Mutations in a minibinder against a Planctomycetaceae STAS domain protein

The target is a STAS domain-containing protein from Planctomycetaceae, and the sequence used here may be one domain of it. The site is mostly helical, with a little loop, and mixes hydrophobic side chains with small, polar and charged residues.

Target sequence: MARHLKIFQVEKEPPCIFVTPLGQGASFRYADLQMESNSVRTLVADQTVPLLIIDLKNMNYFGSEFIGALITLGREKKLRGGKVAICSANPNMYDVLKGMSLFKLWPYFESRDEAIAGLSGESA

Starting minibinder, 86 residues: MSDDEFLELLVNGTDEELERAMTRLLAELVEAVDRGDRRRARRLFDRAQMFLGRLAAGENPELYRRFKRRFDEVFRAVARRLRRRQ

Predicted structure:
Amino acid sequence: MARHLKIFQVEKEPPCIFVTPLGQGASFRYADLQMESNSVRTLVADQTVPLLIIDLKNMNYFGSEFIGALITLGREKKLRGGKVAICSANPNMYDVLKGMSLFKLWPYFESRDEAIAGLSGESA
Amino acid sequence: MSDDEFLELLVNGTDEELERAMTRLLAELVEAVDRGDRRRARRLFDRAQMFLGRLAAGENPELYRRFKRRFDEVFRAVARRLRRRQ
């Protein structure tokens, strides 16, 4: 299923795949998280889109379980030889992710355009 | 566990390593609540939820369901303790 109405929006624009959480926070069913994450993981595994960009523009707050799911998606891309970036976090989200050291693993950018440029400048 | 160690485990840990780490983390959460260390308890709770999300998105649904049950049991016990102290 290409649509993830409750949890994730996914857009493929080679060489990038954009994963945009829909901002519903912790108001999701766990079965929906499993189902959507499996679908998104399959899309992320596509090697024709080696650059995964997790766009947090719609996240006003987040559940920690949601962050764990995002980590699994980033892991999937890295296992396939791709690159991962995070972008567009509001200040509160940014501080939380920085406090857990996530940006040591995946670079952070202020916008999609900057993430695209940043990851594209580092050829595979 | 340091933030770097936690993140490394969350990203690269095997199912067995994640299971062991979550079991230990849940025990530490209860201890933090019993000591009244609210900031540590919140941090441990958030970490446990990150493990659950990591597993929910992964390939082992039975492991996820087993930890979800355990997490919910601990969460209810922690909630009871916090109501008594408040």
């Amino acid at each position: 299923m290409a649509r993830h109405l409750k949890i994730f929006q996914v857009e493929k624009e080679p060489p990038c795949i954009f994963v945009t959480p829909l901002g519903q926070g912790a108001s999701f069913r766990y079965a929906d998280l499993q189902m959507e994450s499996n679908s998104v993981r399959t899309l992320v595994a596509d090697q024709t889109v080696p650059l995964l960009i997790i766009d947090l523009k719609n996240m006003n707050y987040f559940g920690s379980e949601f962050i764990g799911a995002l980590i699994t998606l980033g892991r999937e891309k890295k296992l396939r030889g791709g690159k991962v970036a995070i972008c567009s976090a509001n200040p509160n989200m940014y501080d939380v992710l920085k406090g857990m050291s996530l940006f040591k693993l995946w670079p952070y950018f202020e916008s999609r355009d900057e993430a695209i440029a940043g990851l594209s400048g580092e050829s595979a | 566990m340091s933030d770097d160690e936690f993140l490394e485990l969350l990203v690269n840990g095997t199912d067995e390593e994640l299971e062991r780490a979550m079991t230990r983390l849940l025990a530490e959460l209860v201890e933090a609540v019993d000591r009244g260390d609210r900031r540590r308890a919140r941090r441990l709770f958030d970490r446990a939820q990150m493990f659950l999300g990591r597993l929910a998105a992964g390939e082992n649904p039975e492991l996820y369901r087993r930890f979800k049950r355990r997490f919910d049991e601990v969460f209810r016990a922690v909630a009871r303790r916090l109501r008594r102290r408040q």

All structures and changes in binding described here come from prediction, with nothing measured in an experiment.

The starting binder meets the target with three helices. On helix 1, L7, L10 and V11 cover a hydrophobic patch formed by target I71, L102 and L105, while D4 pairs with target K104. Helix 3 runs past target S64, E65, G68, A69 and T72, and its end and the following loop meet target R41. On helix 4, Y64 and K68 rest against target Y30. This sequence is the first working design, and each variant is made from, and compared with, the working design of the moment.

The variant V11I, in helix 1, scores about level with the working design. Valine lies against target I71 and L105, whereas isoleucine lies against target L105 and W106, and both make a backbone hydrogen bond with target R75. The extra carbon seems to trade one hydrophobic contact for another. Polar links from binder D46 to target S64 and from binder E59 to target R41 also drop out, with no clear net cost. V11 stays.

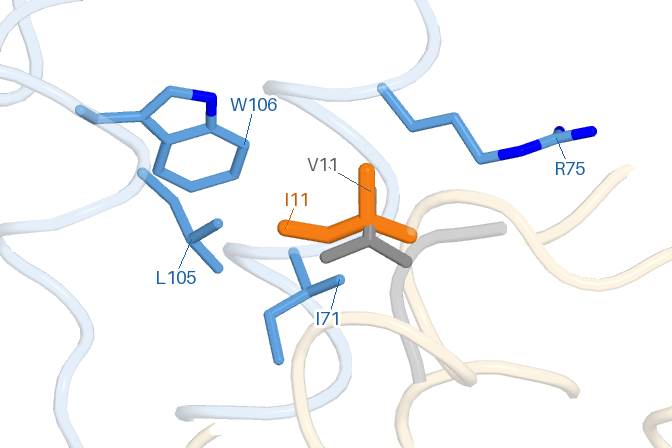
V11I beside target I71, R75, L105 and W106, with the old side chain in gray, the new one in orange and target residues in blue. Dashes in these pictures mark polar contacts in a single prediction; a bond that most other predictions lack is treated as absent in the text.

Together, G53D and A56G in helix 3 are predicted to impair binding severely. The variant cannot be placed reliably on the target, so only the old contacts offer clues. Binder G53 faces target E65, G68, A69 and T72 with minimal contact, and an aspartate could crowd that surface while bringing negative charge near E65. A56G removes the methyl group that touches target Q34 and may loosen the helix. Either mutation could be responsible, and neither is kept.

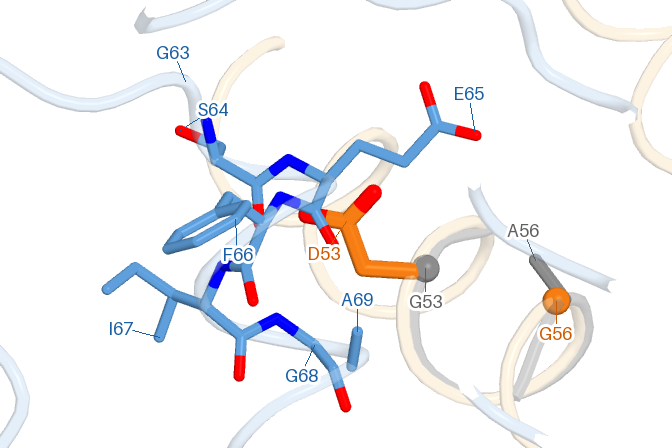
G53D and A56G laid onto the earlier design's pose, with target residues G63 through A69.

A56L on its own is predicted to improve binding. Alanine reaches only target Q34, while leucine also reaches L33, probably burying more hydrophobic surface with a residue well suited to a helix. Binder Y64 loses its close contact with target Y30, apparently an affordable loss. A56L enters the working design.

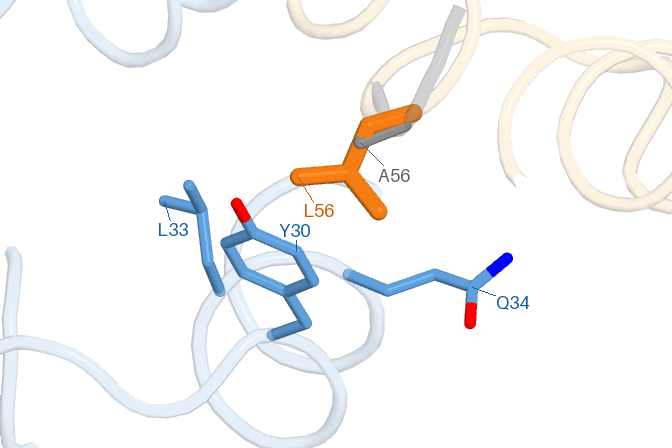
A56L with target Y30, L33 and Q34.

The helix 3 pair M50E and L56Y scores far below the working design, and no dependable bound arrangement emerges. Binder M50 had rested on target S64 and M100, where a glutamate would plausibly pay to bury its charge. Tyrosine may also be too large for the place that leucine occupies beside target L33 and Q34. The two effects cannot be separated, and both mutations are dropped.

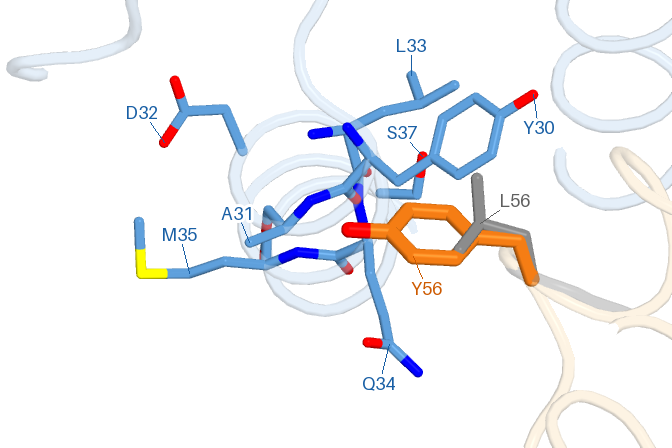
L56Y laid onto the earlier design's pose, among target residues including Y30, L33, Q34 and S37.

Q49H, also in helix 3, is predicted to be tolerated, with no clear change in binding. Glutamine contacts target S64 and E65, and histidine retains only S64. Elsewhere, binder L7 gains contact with target M100 and L105, while binder D4 loses its salt bridge to target K104. These shifts may offset each other. The working design keeps Q49.

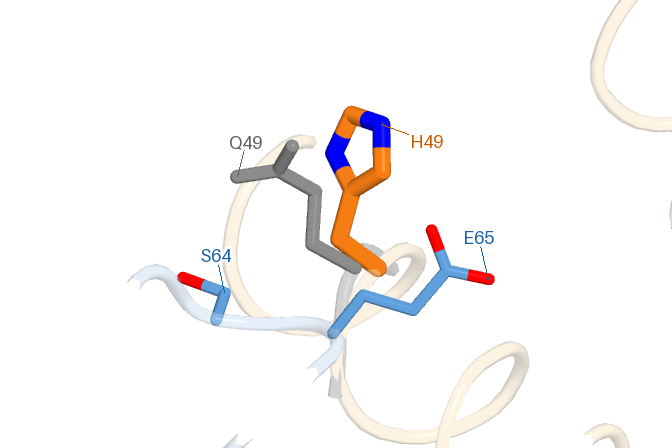
Q49H next to target S64 and E65.

The single mutation G53N is predicted to be highly damaging. With asparagine in place of the glycine that skims target E65, G68, A69 and T72, the binder has no trustworthy placement. Asparagine is neutral, so charge repulsion is not needed to explain a loss here. Lack of room between the two helices is the likelier cause, and would fit the earlier aspartate variant too. G53 is retained.

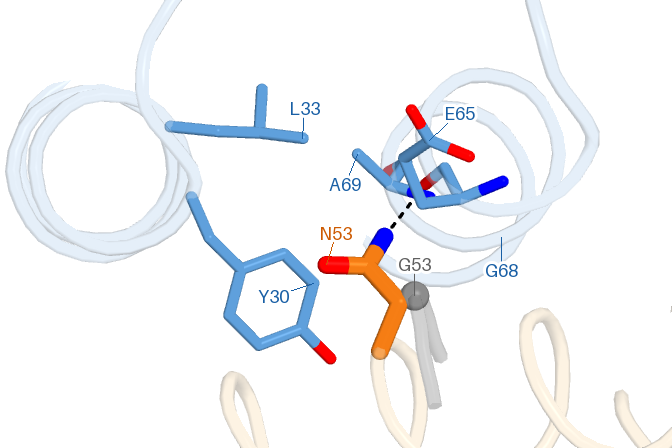
G53N with target Y30, L33, E65, G68 and A69.

In helix 4, Y64N is predicted to diminish binding. The tyrosine only grazes target Y30, Q34 and E65, and asparagine grazes Q34 alone. Meanwhile, binder L56 exchanges its contact with target L33 for one with Y30. The aromatic ring may help position nearby binder residues, since its light direct contacts explain little. The variant is set aside.

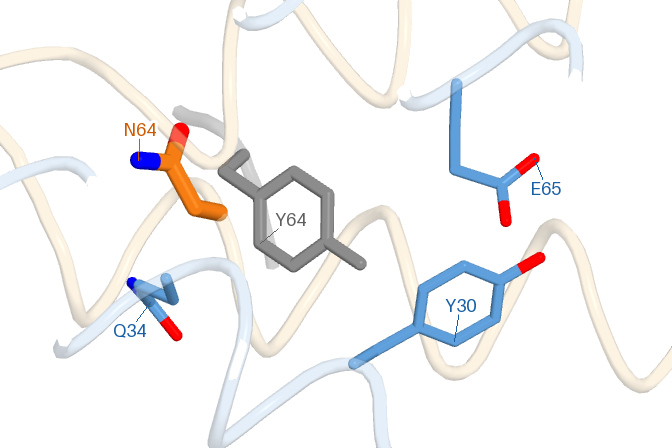
Y64N near target Y30, Q34 and E65.

Combining Q49Y with L56F gives a variant that scores below the working design. Tyrosine 49 leaves target E65 to lie against G63 and S64, with a hydrogen bond to the S64 backbone. Phenylalanine 56 adds target Y30 and E65 to the leucine's contacts. However, the binder shifts: its M50 leaves target S64, and its R54 loses both a backbone hydrogen bond with target T72 and contact with target R75. One or both rings may gain local contact at the expense of how helix 3 sits overall. Neither is carried forward.

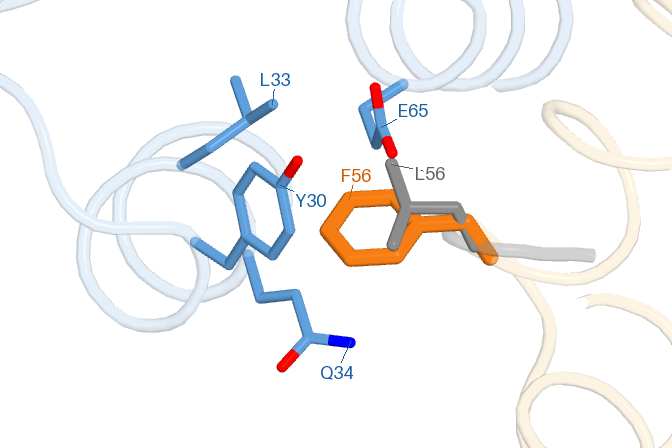
L56F with target Y30, L33, Q34 and E65, the old binder laid onto the new pose.

M50L is predicted to impair binding sharply. Methionine lies against target S64 and M100, and the leucine variant yields no credible complex to compare with it. Both residues are hydrophobic, which suggests that shape matters: a flexible, unbranched methionine may fit where a forked leucine cannot. The working design keeps M50.

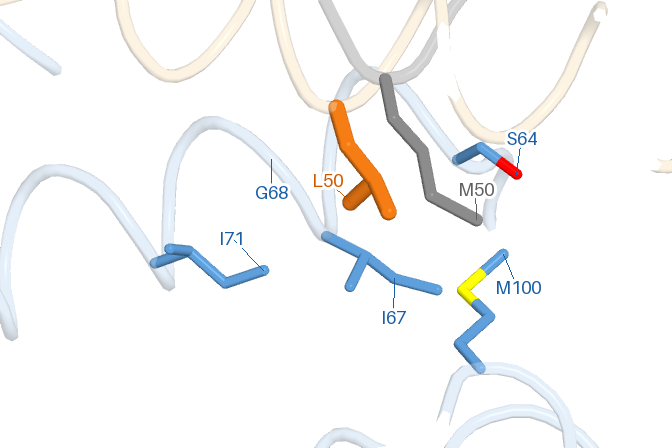
M50L among target S64, I67, G68, I71 and M100.

At the end of helix 3, A57I scores below the working design. Alanine sits against target A69 and T72 and makes a backbone hydrogen bond with target R41. Isoleucine touches all of these, plus target S37 and L73, but the hydrogen bond is gone. Its bulky, beta-branched side chain probably disturbs a close fit, and the added contact does not compensate. A57 stays.

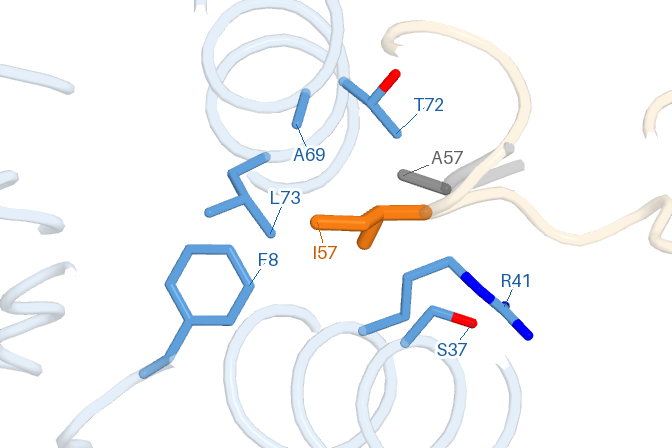
A57I with target F8, S37, R41, A69, T72 and L73.

The helix 4 mutation K68E is predicted to diminish binding greatly. Lysine had lain against target Y30, and with glutamate the binder's position becomes uncertain. A shorter, negative side chain may suit that aromatic neighbour less well, or may upset interactions within the binder, but the contacts do not settle the cause. The mutation is discarded.

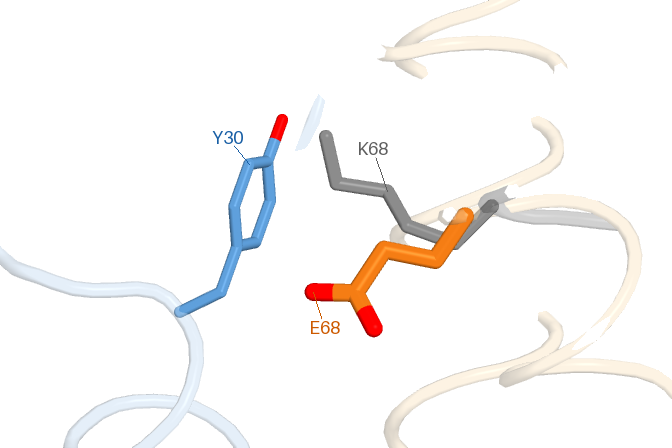
K68E beside target Y30.

L52F in helix 3 and A79M in helix 4 are jointly predicted to boost binding. Leucine 52 contacts target E65, whereas phenylalanine meets target Y30, an aromatic partner that should suit a hydrophobic ring. Position 79 has no consistent target contact before or after. Binder V11 picks up target W106, while the binder's D4 salt bridge and its contacts from L7 to target S101 and R54 to target R75 lapse. The aromatic pairing is an appealing explanation, but an indirect effect of M79 cannot be excluded. Both mutations join A56L in the working design.

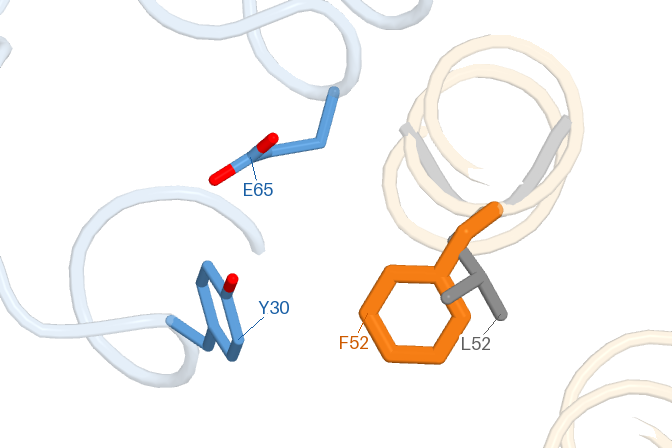
L52F with target Y30 and E65.

F75R, in binder helix 4, is predicted to be advantageous. Neither the phenylalanine nor the arginine holds a lasting contact with the target. At the interface, binder L56 gains contact with target Y30 and a backbone hydrogen bond with target Q34, while binder V11 lets go of target W106. The effect appears indirect, perhaps through helix packing or overall charge. F75R is carried forward in the working design.

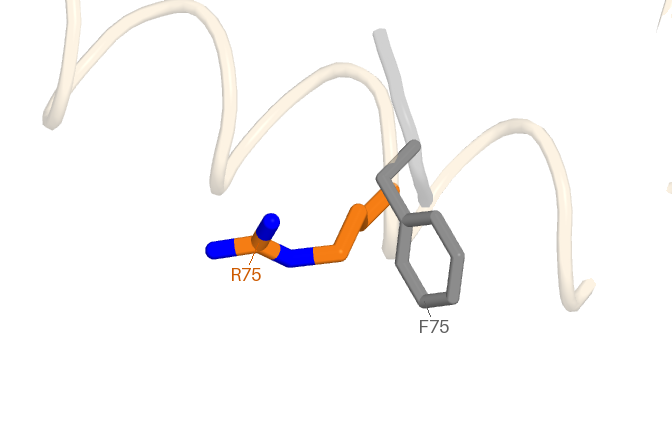
The binder mutation F75R, with no target residue near enough to be drawn.

The variant A57P scores far below the working design. Proline gives up the alanine's hydrogen bond with target R41 and its contacts with target A69 and T72, and merely brushes Q34. Its neighbours change too: binder R54 no longer rests against target T72, and binder L56 loses target L33 and the hydrogen bond with Q34. Proline has a constrained backbone and no amide hydrogen, so it probably distorts the end of helix 3. Alanine is retained.

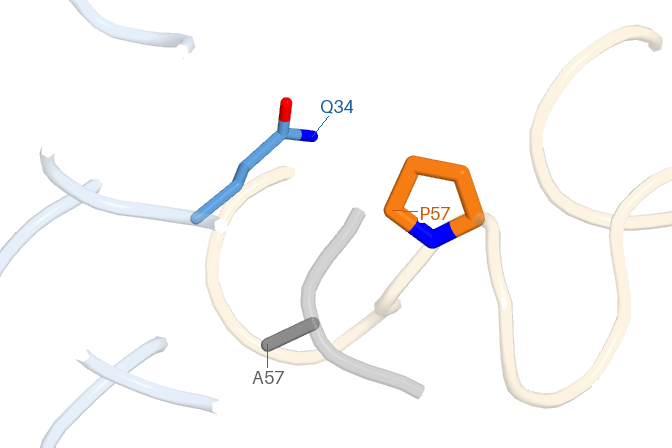
A57P with target Q34, the old binder laid onto the new pose.

Pairing A57P with Y64R is predicted to be severely damaging. Arginine 64 forms a hydrogen bond with target Q34, which the tyrosine hardly reached, and proline 57 also settles against Q34. The alanine's links to target R41, A69 and T72 are again missing, along with the packing of binder R54 against target G68 and T72 and of binder M50 against target I71. Gains elsewhere, including the salt bridge from binder D4 to target K104, seem unable to make up for a poorly seated helix 3. Neither mutation is kept.

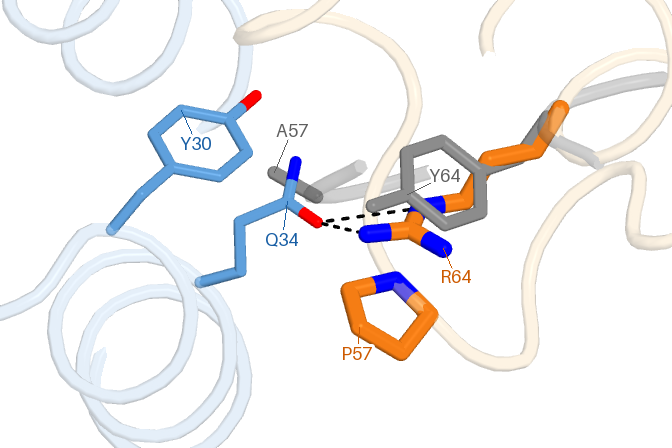
A57P and Y64R with target Y30 and Q34, the old binder laid onto the new pose.

K68R is predicted to impair binding. In the current working design the lysine has no persistent target contact, and arginine makes none either. Binder D4 and L7 gain contacts around target S101, K104 and L105, but binder V11 loses packing against target R75, N12 loses a hydrogen bond to target K78, and M50 leaves target I71. How the mutation causes this is unclear, although positive charge alone does not seem to be what position 68 needs. K68 stays.

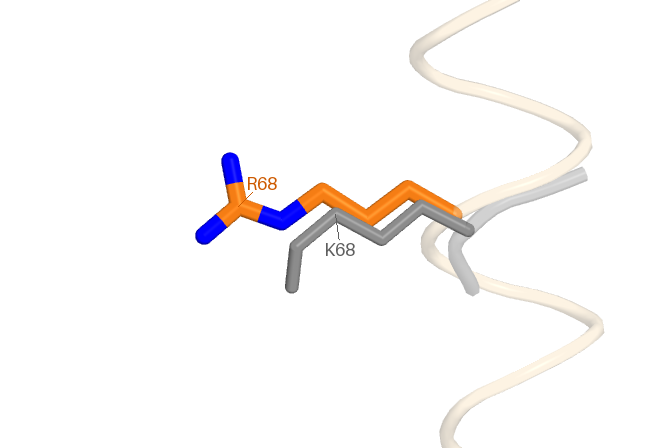
K68R, with no target residue close enough to appear.

Y64R alone scores far below the working design. Where tyrosine only skims target Q34, arginine lies against it and forms a hydrogen bond. Farther away, helix 1 rearranges its contacts: binder D3, D4 and V11 lose packing against target M100, K104 and R75 respectively, while binder L7 gains target S101 and L105 and V11 gains target I71. The local contacts do not explain the loss. Taken with Y64N, the result suggests that tyrosine supports the binder's own structure. The mutation is not adopted.

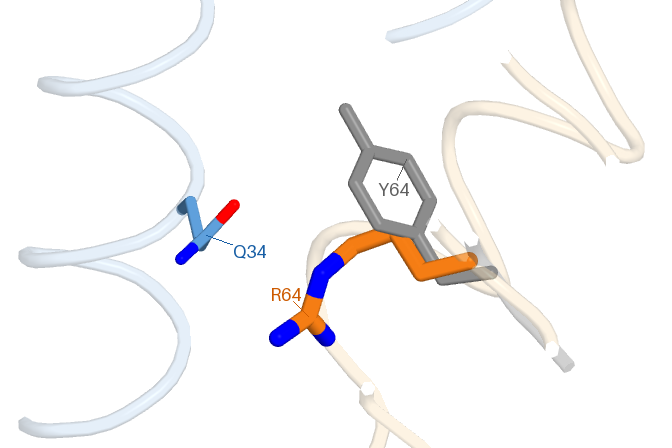
Y64R beside target Q34.

The best design overall carries L52F, A56L, F75R and A79M. It is predicted to bind far better than the starting design, and its interface is modelled with confidence.

Final sequence: MSDDEFLELLVNGTDEELERAMTRLLAELVEAVDRGDRRRARRLFDRAQMFFGRLLAGENPELYRRFKRRFDEVRRAVMRRLRRRQ

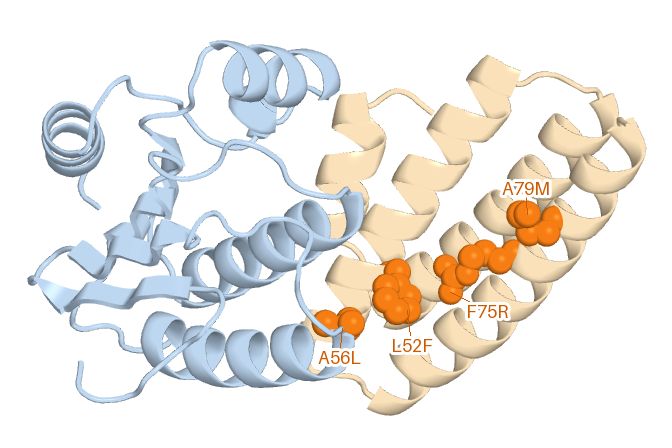
The whole final complex, with the target in pale blue, the binder in pale orange and the side chains that differ from the start as orange spheres.

For this target, the predictions favor a binder whose helix 3 lies close along the target helix from S64 to T72. That fit calls for methionine at binder position 50, against target S64, I67, I71 and M100, and glycine at 53. Binder R54 rests on target G68 and T72, alanine at 57 preserves the backbone hydrogen bond with target R41, and binder E59 forms a salt bridge with the same arginine. Toward target Y30, L33 and Q34, leucine is favored at binder position 56. Phenylalanine at 52 also appears suitable, though its predicted benefit is seen only together with M79.

On helix 1, the favored design keeps hydrophobic L7, L10 and V11 over target L102, I71 and L105, with N12 hydrogen bonding to target K78. Isoleucine is tolerated at binder position 11, as is histidine at 49 on helix 3. On binder helix 4, the predictions prefer tyrosine at 64, lysine at 68 and arginine at 75, despite little or no direct contact. They argue against adding a side chain at 53, replacing M50 even with leucine, putting isoleucine or proline at 57, and accepting extra local contacts that unseat the rest of helix 3.